# An antibody Fv against the biofilm growth-associated repressor

The binder covers two neighbouring patches of the biofilm growth-associated repressor. One is a proline-glycine loop with its flanking helices. The other is a helix carrying both charged and hydrophobic side chains, which leads into the C-terminal tail.

Target sequence: MKQATDFKLDPMDAAATEAAELLKALSNPGRLRILCALVPGEMSVGDLETALGASQSYVSGQLLRLRNEGLVSCTRDGRNIRYHLADPRVRPLLERIYDIFCPVP

Starting Fv: VH: QVQLVQSGAEVKKPGASVKVSCKASGYTFTFPLINWMRQAPGQGLEWMGWIYVKYGLTKYADKFQGRVTFTLDTSISTAYMELSRLRSDDTAVYYCARPLGRSRLVLAYWGQGTLVTVSS VL: DVVMTQSPLSLPVTLGQPASISCRSSQSLELGGDTSYLHWYLQKPGQSPQLLIYKASNRLSGVPDRFSGSGSGTDFTLKISRVEAEDVGVYYCMQYVQLPLTFGQGTKLEIK

Predicted starting complex, target first:
Amino acid sequence: MKQATDFKLDPMDAAATEAAELLKALSNPGRLRILCALVPGEMSVGDLETALGASQSYVSGQLLRLRNEGLVSCTRDGRNIRYHLADPRVRPLLERIYDIFCPVP
Amino acid sequence: QVQLVQSGAEVKKPGASVKVSCKASGYTFTFPLINWMRQAPGQGLEWMGWIYVKYGLTKYADKFQGRVTFTLDTSISTAYMELSRLRSDDTAVYYCARPLGRSRLVLAYWGQGTLVTVSS
Amino acid sequence: DVVMTQSPLSLPVTLGQPASISCRSSQSLELGGDTSYLHWYLQKPGQSPQLLIYKASNRLSGVPDRFSGSGSGTDFTLKISRVEAEDVGVYYCMQYVQLPLTFGQGTKLEIK
């Protein structure tokens, strides 16, 4: 066996770290609801306030956190800012979460 | 079983409006979004937009923005599509559809269609 | 907009023979976990569209196993192993990876 200088991070350990960071970003019900609302298409902050029943400051704070994590991105349309999912892993993951927690006919 | 039952055929003159209803049964109406499509005679399918039933939020395809309005009456589990300033090329069968539950964006349940004929 | 292109547009088939329909998208329909958001519908004469295959290869409950879907990325195929009279109609592929939802032009399957 090679010495410690040949040690490499196990690919499973790297994947686990990345998955854990993604799951941490999702671990807030408000952020999770924002991501779910964005699955069908982009939304403004006002649309998200309606969808969550929450204040602008709360929604904006959660969006900042999600944007910093690379999970959402936005485009400017004049004074309106519209958000969309930016990480292609999010939609399939959320669909699986729905399968487990929210079974429907 | 999930069912979407639409209102009957309509004949309208150019410039008028039409309002098509879509009554849902067999599930909790507030869960999924309702999509609207149309199909001109002998043509393919065209998406018009959706309404999030739970939130009342709407998205309209750019082509229909300003002419189409989606509304709800949750007390009777019914969605509505109103198209204004009708033209002859709005003659089509109009469909409502609901997604498959777990895959919210897969249109699994369709109404029977409503023929709208626009003629002078 | 994602452009969906089907071929052939007309497909006469002898009863009991296989049929194959192609759908190509102008951009990838694949998301994480190798999930492709491509769906297949059949519209029988005088009826509304009915879902056959979702997410490229998943057969909806109640759809006969002679129907199968395959493909990924931008190229997708619907196959019918043995065409029956009830399979007559227009087949559409549809993407729902981004708005607007877009459909292929349709493939009209007929018994010759």

Every structure and binding effect described here is computed, not measured. Binder residues are marked VH or VL, and unmarked residues belong to the target. Numbering is sequential along each chain and follows no antibody scheme. Each candidate is built on, and compared with, the best design so far, called the parent sequence.

## The rim of the site and the target's tail

Could VH Y55->V with VL T35->M cost the binder some of its grip? Yes, the predicted grip loosens greatly. In the parent sequence, VH Y55 rests on A51, while VL T35 only grazes P92. Valine may be too short to replace the ring, but the candidate has no reliable structure, and either substitution could be responsible.

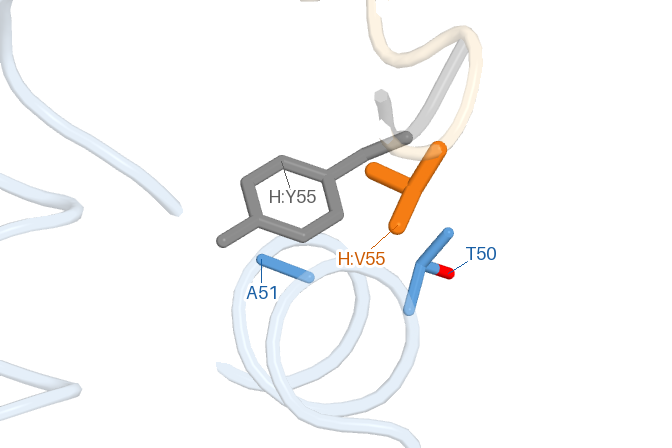
VH Y55->V beside target T50 and A51, with the old side chain gray, the new one orange and target residues blue. Here and below, any dashes link polar atoms that lie close in one sampled model; the text follows the consensus of the predictions, so the two can differ.

What happens to binding if we go with VH G101->R? It is predicted to get much weaker. The glycine brushes V104 and P105 in the target's tail. Arginine cannot be placed with confidence, but a plausible reading is that this spot has little room for a side chain.

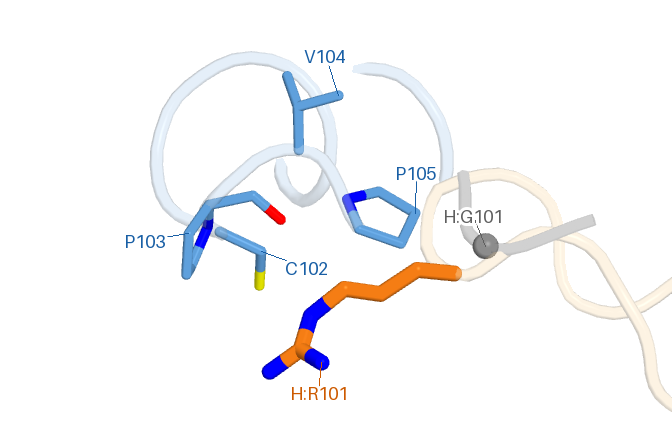
VH G101->R beside target C102, P103, V104 and P105.

Should we worry that VL G32->L with VL Y37->H might wreck binding? Yes, binding is predicted to worsen sharply. VL G32 makes a backbone-to-backbone hydrogen bond with P88, and VL Y37 lies against R91 and E95, hydrogen bonding to the latter. Leucine might crowd the backbone contact and histidine might fall short of E95, though the new arrangement is uncertain.

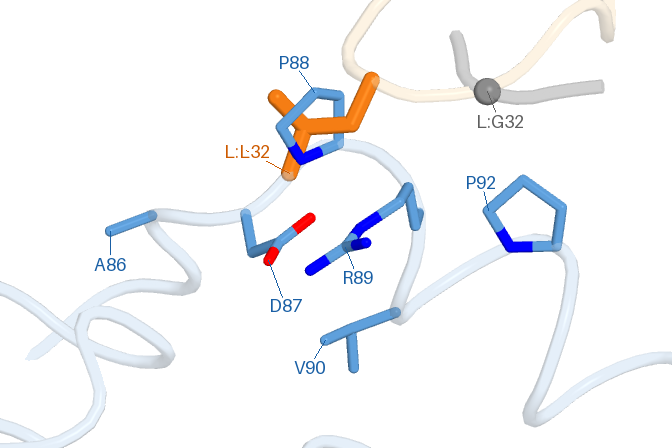
VL G32->L near target P88, R89 and P92, laid onto the parent sequence's pose.

Would you expect VH R104->F to destabilise the complex? Yes, the modelled complex is strongly destabilised. The arginine has no steady partner on the target, and the phenylalanine has no dependable placement, so contacts do not explain this result.

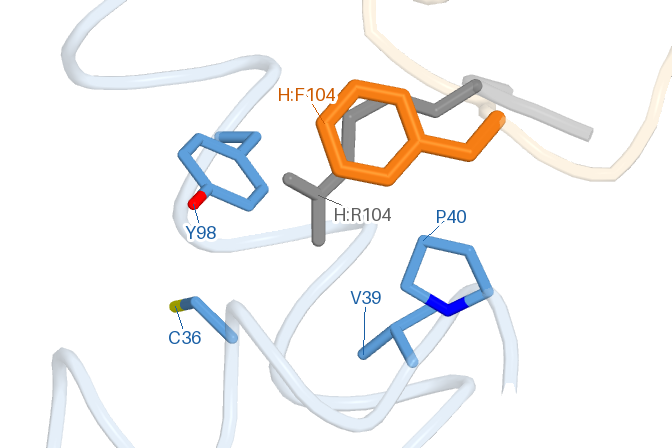
VH R104->F with target C36, V39, P40 and Y98.

## CDR-H2 and CDR-L1 on either flank

What is the verdict on VH L57->H, VH L105->Y and VL G32->Y: a help, a hindrance or neither? A large hindrance, by prediction. VH L57 normally sits against T50 and A51, VH L105 against V39 and P40, and VL G32 bonds to the P88 backbone. Rings may fit these spots poorly, but no clear binding mode emerges to show which matters.

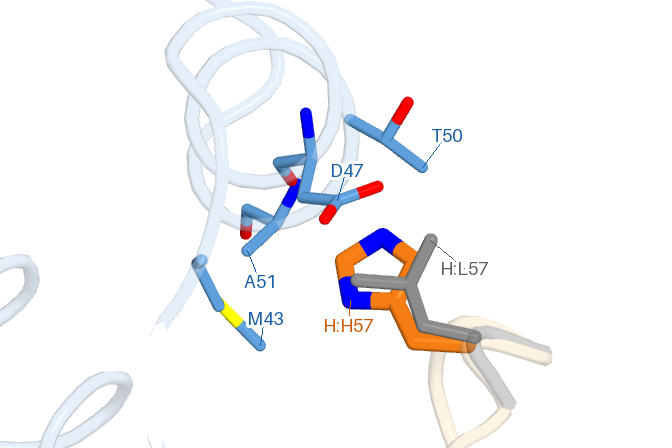
VH L57->H near target M43, D47, T50 and A51, laid onto the parent sequence's pose.

Could VH Y52->T, VH Y55->L and VL Y37->K loosen the binder's hold? Yes, the computed hold is far weaker. These tyrosines cover P40, A51 and the R91/E95 pair, respectively. Where their replacements sit is unresolved. Losing broad aromatic surfaces probably costs packing, and any attraction between the lysine and E95 appears insufficient to compensate.

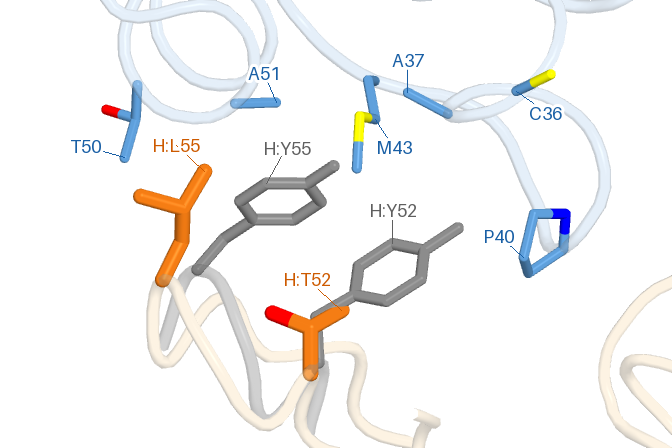
VH Y55->L and VH Y52->T near target P40, M43 and A51, laid onto the parent sequence's pose.

How does binding respond to VH L57->N alone? It is predicted to weaken. Leucine offers a nonpolar surface to T50 and A51. Asparagine is similar in size but polar, so although its position is uncertain, the result suggests that this patch prefers a hydrophobic partner.

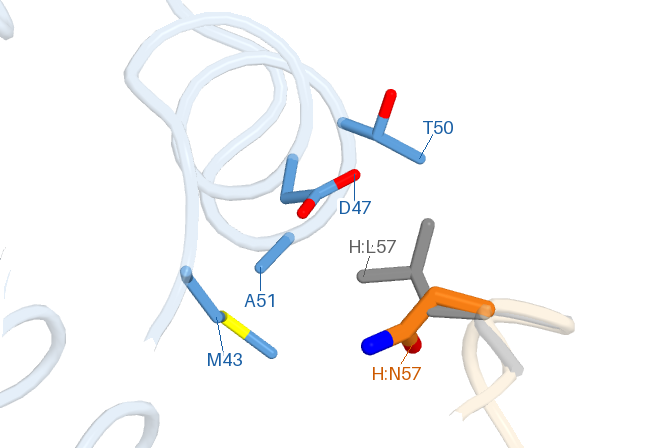
VH L57->N near target M43, D47, T50 and A51, laid onto the parent sequence's pose.

Is there reason to fear for binding with VH Y109->G, VL G32->A and VL Y96->F? Yes, predicted binding falls steeply, leaving no trustworthy structure. Beforehand, VH Y109 skims P105, while VL G32 and VL Y96 use their backbones to hydrogen bond with P88 and R91, respectively. Such bonds could survive a side-chain swap, so the contacts give no clear explanation.

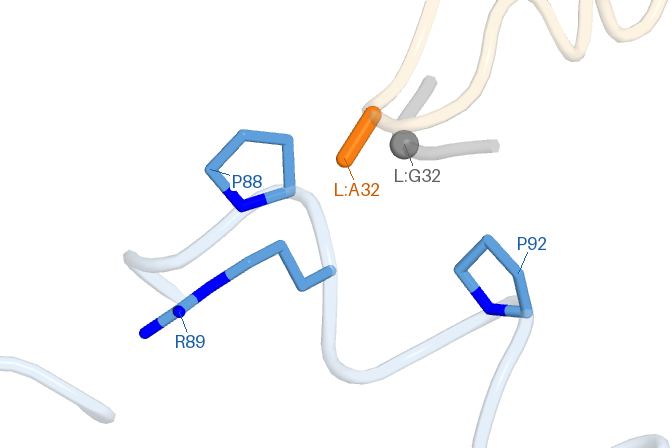
VL G32->A beside target P88, R89 and P92.

Would VH Y52->N, VH L57->S and VH G101->A make the complex less stable? Yes, it is expected to be much less stable. Small polar residues replace those covering P40, T50 and A51, and a methyl group is added near the tail. The new contacts are unknown, but lost packing or crowding would each fit the earlier results.

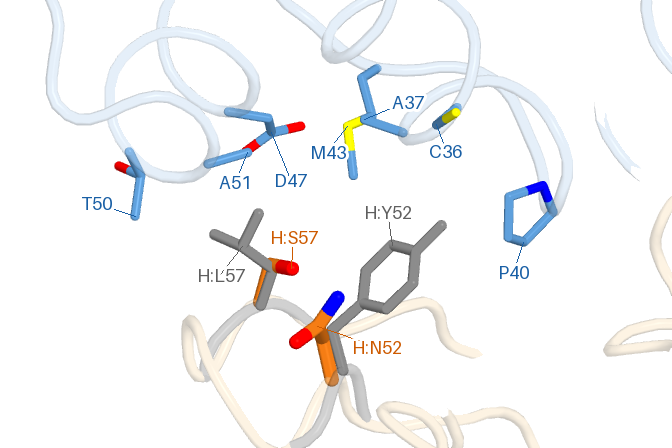
VH L57->S and VH Y52->N near target P40, M43, T50 and A51, laid onto the parent sequence's pose.

Is VH L57->I a help, a hindrance or neither? A predicted help, and it is carried forward. Where leucine touches T50 and A51, isoleucine meets M43, D47 and T50. It stays hydrophobic but branches closer to the backbone, a shape that seems to suit the surface beside the methionine.

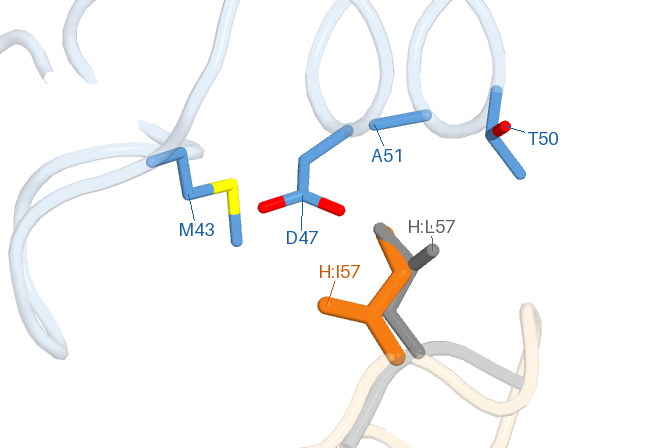
VH L57->I beside target M43, D47, T50 and A51.

## Around the target's P40 loop

Could VH Y55->L, VH R98->G and VH S103->N cost the binder some grip? Yes, the modelled grip loosens badly. In the current parent sequence, VH Y55 lies on A51 and hydrogen bonds to its backbone, VH R98 grazes P105, and VH S103 touches E95 and Y98. Leucine cannot supply the tyrosine's hydrogen bond, which may contribute, but the candidate's geometry is unsettled and the three effects cannot be separated.

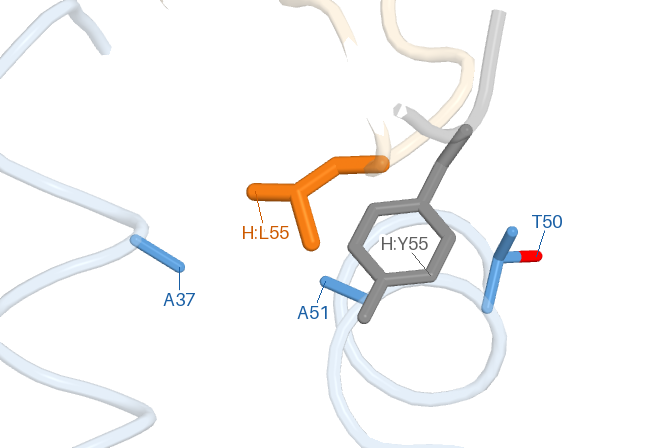
VH Y55->L near target A37, T50 and A51, laid onto the parent sequence's pose.

What happens if we choose VH W50->V? Computed binding gets far weaker. The tryptophan lies against P40, and aromatic faces generally pair well with proline rings. Valine cannot be reliably located, but it is probably too small to provide that cover.

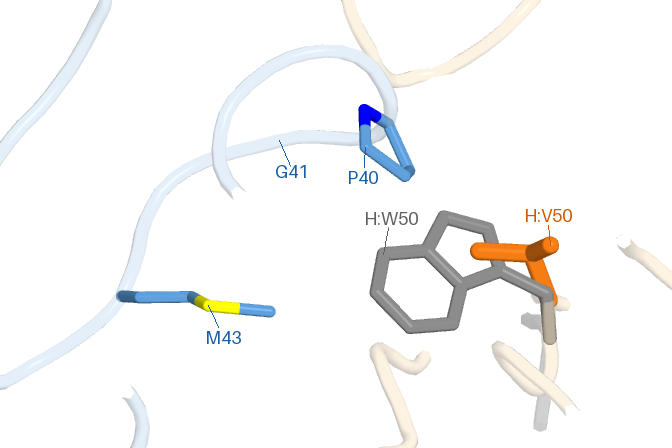
VH W50->V beside target P40, G41 and M43.

Should we worry that VH Y52->W might spoil binding? No, it is predicted to enhance it, and the candidate becomes the parent sequence. The tyrosine by now rests on M43, whereas tryptophan spans A37, P40 and M43. VL L99 also picks up contact with G41. The larger ring system seems to cover this nonpolar patch more fully.

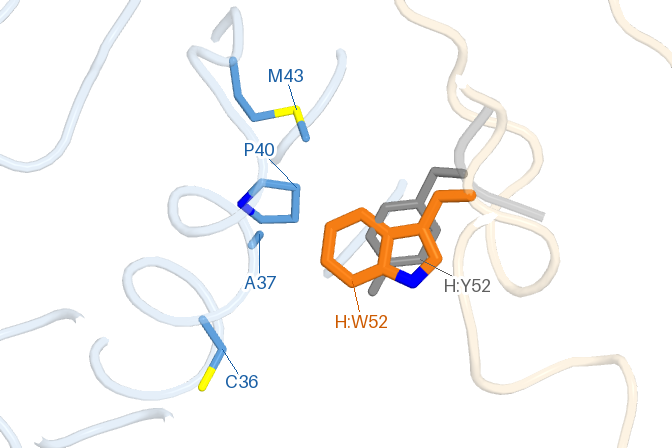
VH Y52->W beside target C36, A37, P40 and M43.

Would you expect VL Y96->D to destabilise the complex? No, predicted stability stays about the same, and the tyrosine is kept. Tyrosine leans on P40 and hydrogen bonds to its backbone. Aspartate trades these contacts for a salt bridge with R91, and both residues bond to R91 through their own backbone. Elsewhere, VH L105 loses V39 and VL L99 loses G41, so the new charge pair may just offset the lost packing.

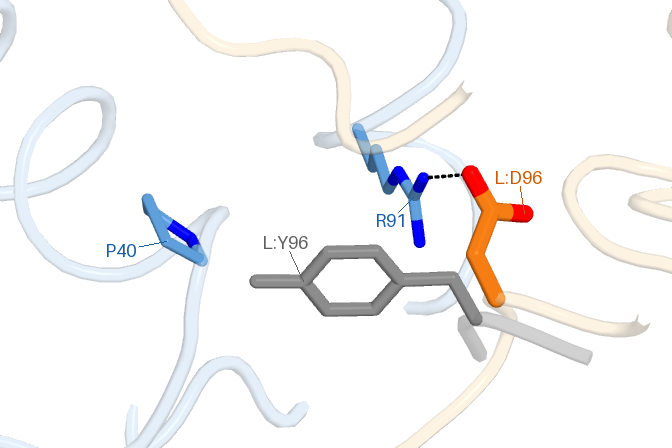
VL Y96->D with target P40 and R91.

## Along the target's C-terminal helix

What is your verdict on VH S103->L, VH R104->K and VL L99->V? They are computed to help, and all three enter the parent sequence. VH S103 only brushes E95 and D99, but leucine settles against hydrophobic V39, L94 and Y98. VH K104 forms a salt bridge with D99, where arginine has no steady partner. The shorter VL V99 gives up packing on G41 and merely skims it and P40. The VH changes look the likelier source of the gain, though neither is tested alone.

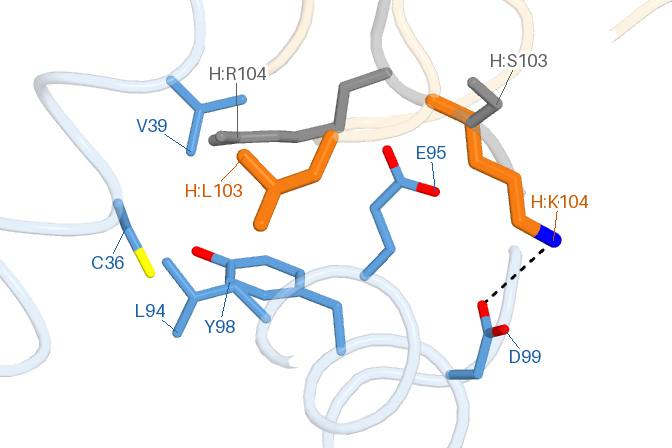
VH S103->L and VH R104->K near target V39, L94, Y98 and D99, with the old binder laid onto the new pose.

Could VL Y37->D weaken the binder's grip? Yes, the predicted grip loosens. Aspartate gains a salt bridge with R91 but forfeits the tyrosine's packing on R91 and E95 and its hydrogen bond to E95. VH L105 gains contact with R91, while VL L31 loses P88. Here a charge pair seems a poor exchange for the ring and its hydroxyl.

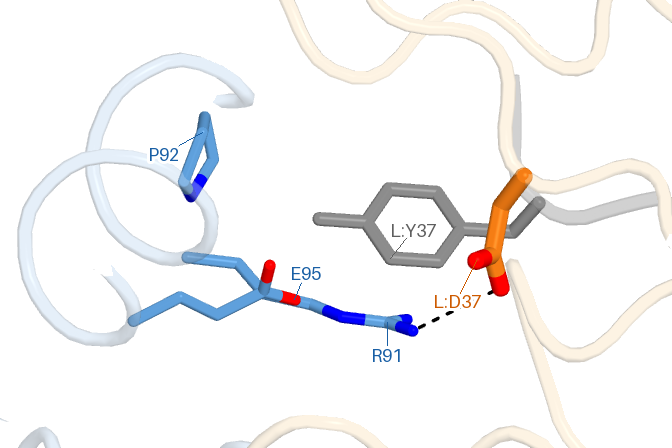
VL Y37->D beside target R91, P92 and E95.

## The tail and the G41 side of the loop

What happens to binding with VH P32->F and VL V99->L? It is predicted to improve, and both substitutions are kept. The proline has no lasting target contact, while phenylalanine reaches V104 in the tail. Returning to VL L99 restores packing on G41, and VH K59 gains contact with M43. Added nonpolar contact at either site could account for the result.

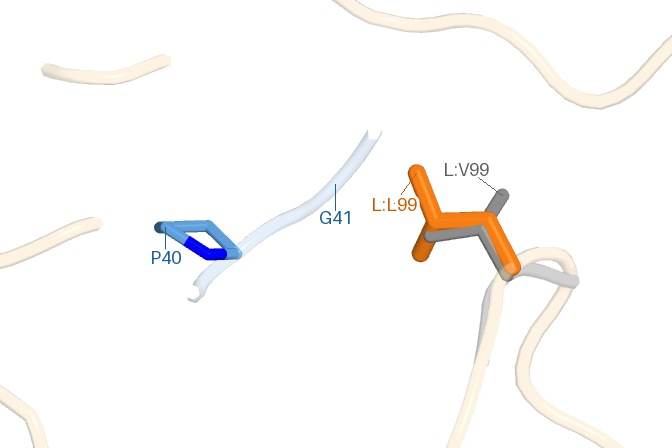
VL V99->L beside target P40 and G41.

Need we worry about VH K59->R with VL V97->L? No, they leave predicted binding roughly unchanged, and the parent sequence stands. Arginine keeps the lysine's salt bridge with D47 and hydrogen bond to the E42 backbone, but loses its packing on M43. VL L97 makes a backbone hydrogen bond to R91, which valine only grazes. These changes may cancel, or each may matter little.

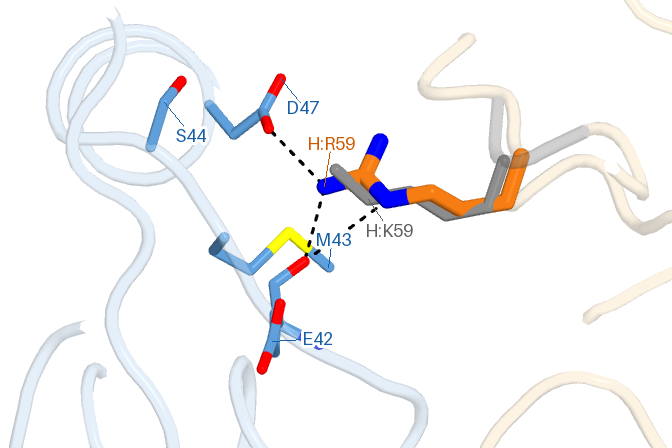
VH K59->R beside target E42, M43, S44 and D47.

## The whole interface

The best design overall carries VH P32->F, VH Y52->W, VH L57->I, VH S103->L and VH R104->K, with VL as it is at the start. Its predicted binding is far better than that of the starting Fv, and its interface is modelled with confidence.

Best Fv: VH: QVQLVQSGAEVKKPGASVKVSCKASGYTFTFFLINWMRQAPGQGLEWMGWIWVKYGITKYADKFQGRVTFTLDTSISTAYMELSRLRSDDTAVYYCARPLGRLKLVLAYWGQGTLVTVSS VL: DVVMTQSPLSLPVTLGQPASISCRSSQSLELGGDTSYLHWYLQKPGQSPQLLIYKASNRLSGVPDRFSGSGSGTDFTLKISRVEAEDVGVYYCMQYVQLPLTFGQGTKLEIK

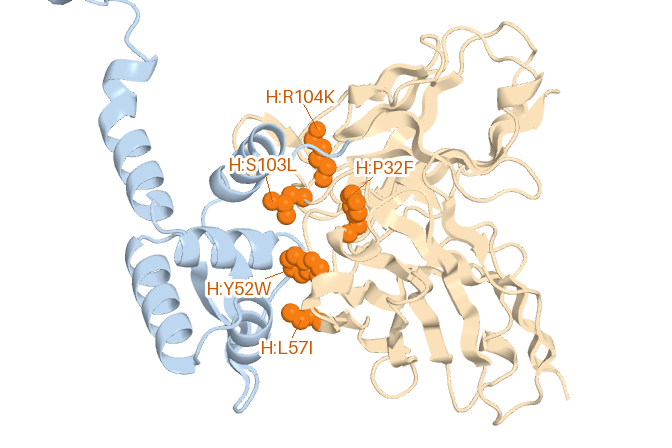
The whole complex, with the target pale blue, the binder pale orange and side chains that differ from the start as orange spheres.

Around P40 and M43, the predictions favor broad hydrophobic cover: tryptophans at VH 50 and VH 52 and isoleucine at VH 57, each supported by a single substitution. Combined substitutions give less direct support to leucine at VH 103 against V39, L94 and Y98, phenylalanine at VH 32 on the tail, leucine at VL 99 on G41, and tyrosine at VH 55 on A51.

On the charged surfaces, the favored design keeps tyrosine at VL 37 across R91 and E95. It also pairs lysines with acids: VH K59 with D47, VH K104 with D99 and VL K55 with E95. There is some latitude, since VL 96 tolerates aspartate, and arginine at VH 59 is tolerated alongside leucine at VL 97.

The predictions argue against shrinking the aromatic residues at VH 50, VH 52 and VH 55, putting polar residues at VH 57, replacing VL Y37, or placing phenylalanine at VH 104. They also favor keeping glycine at VH 101 and, less certainly, at VL 32, where the binder's backbone meets the target's.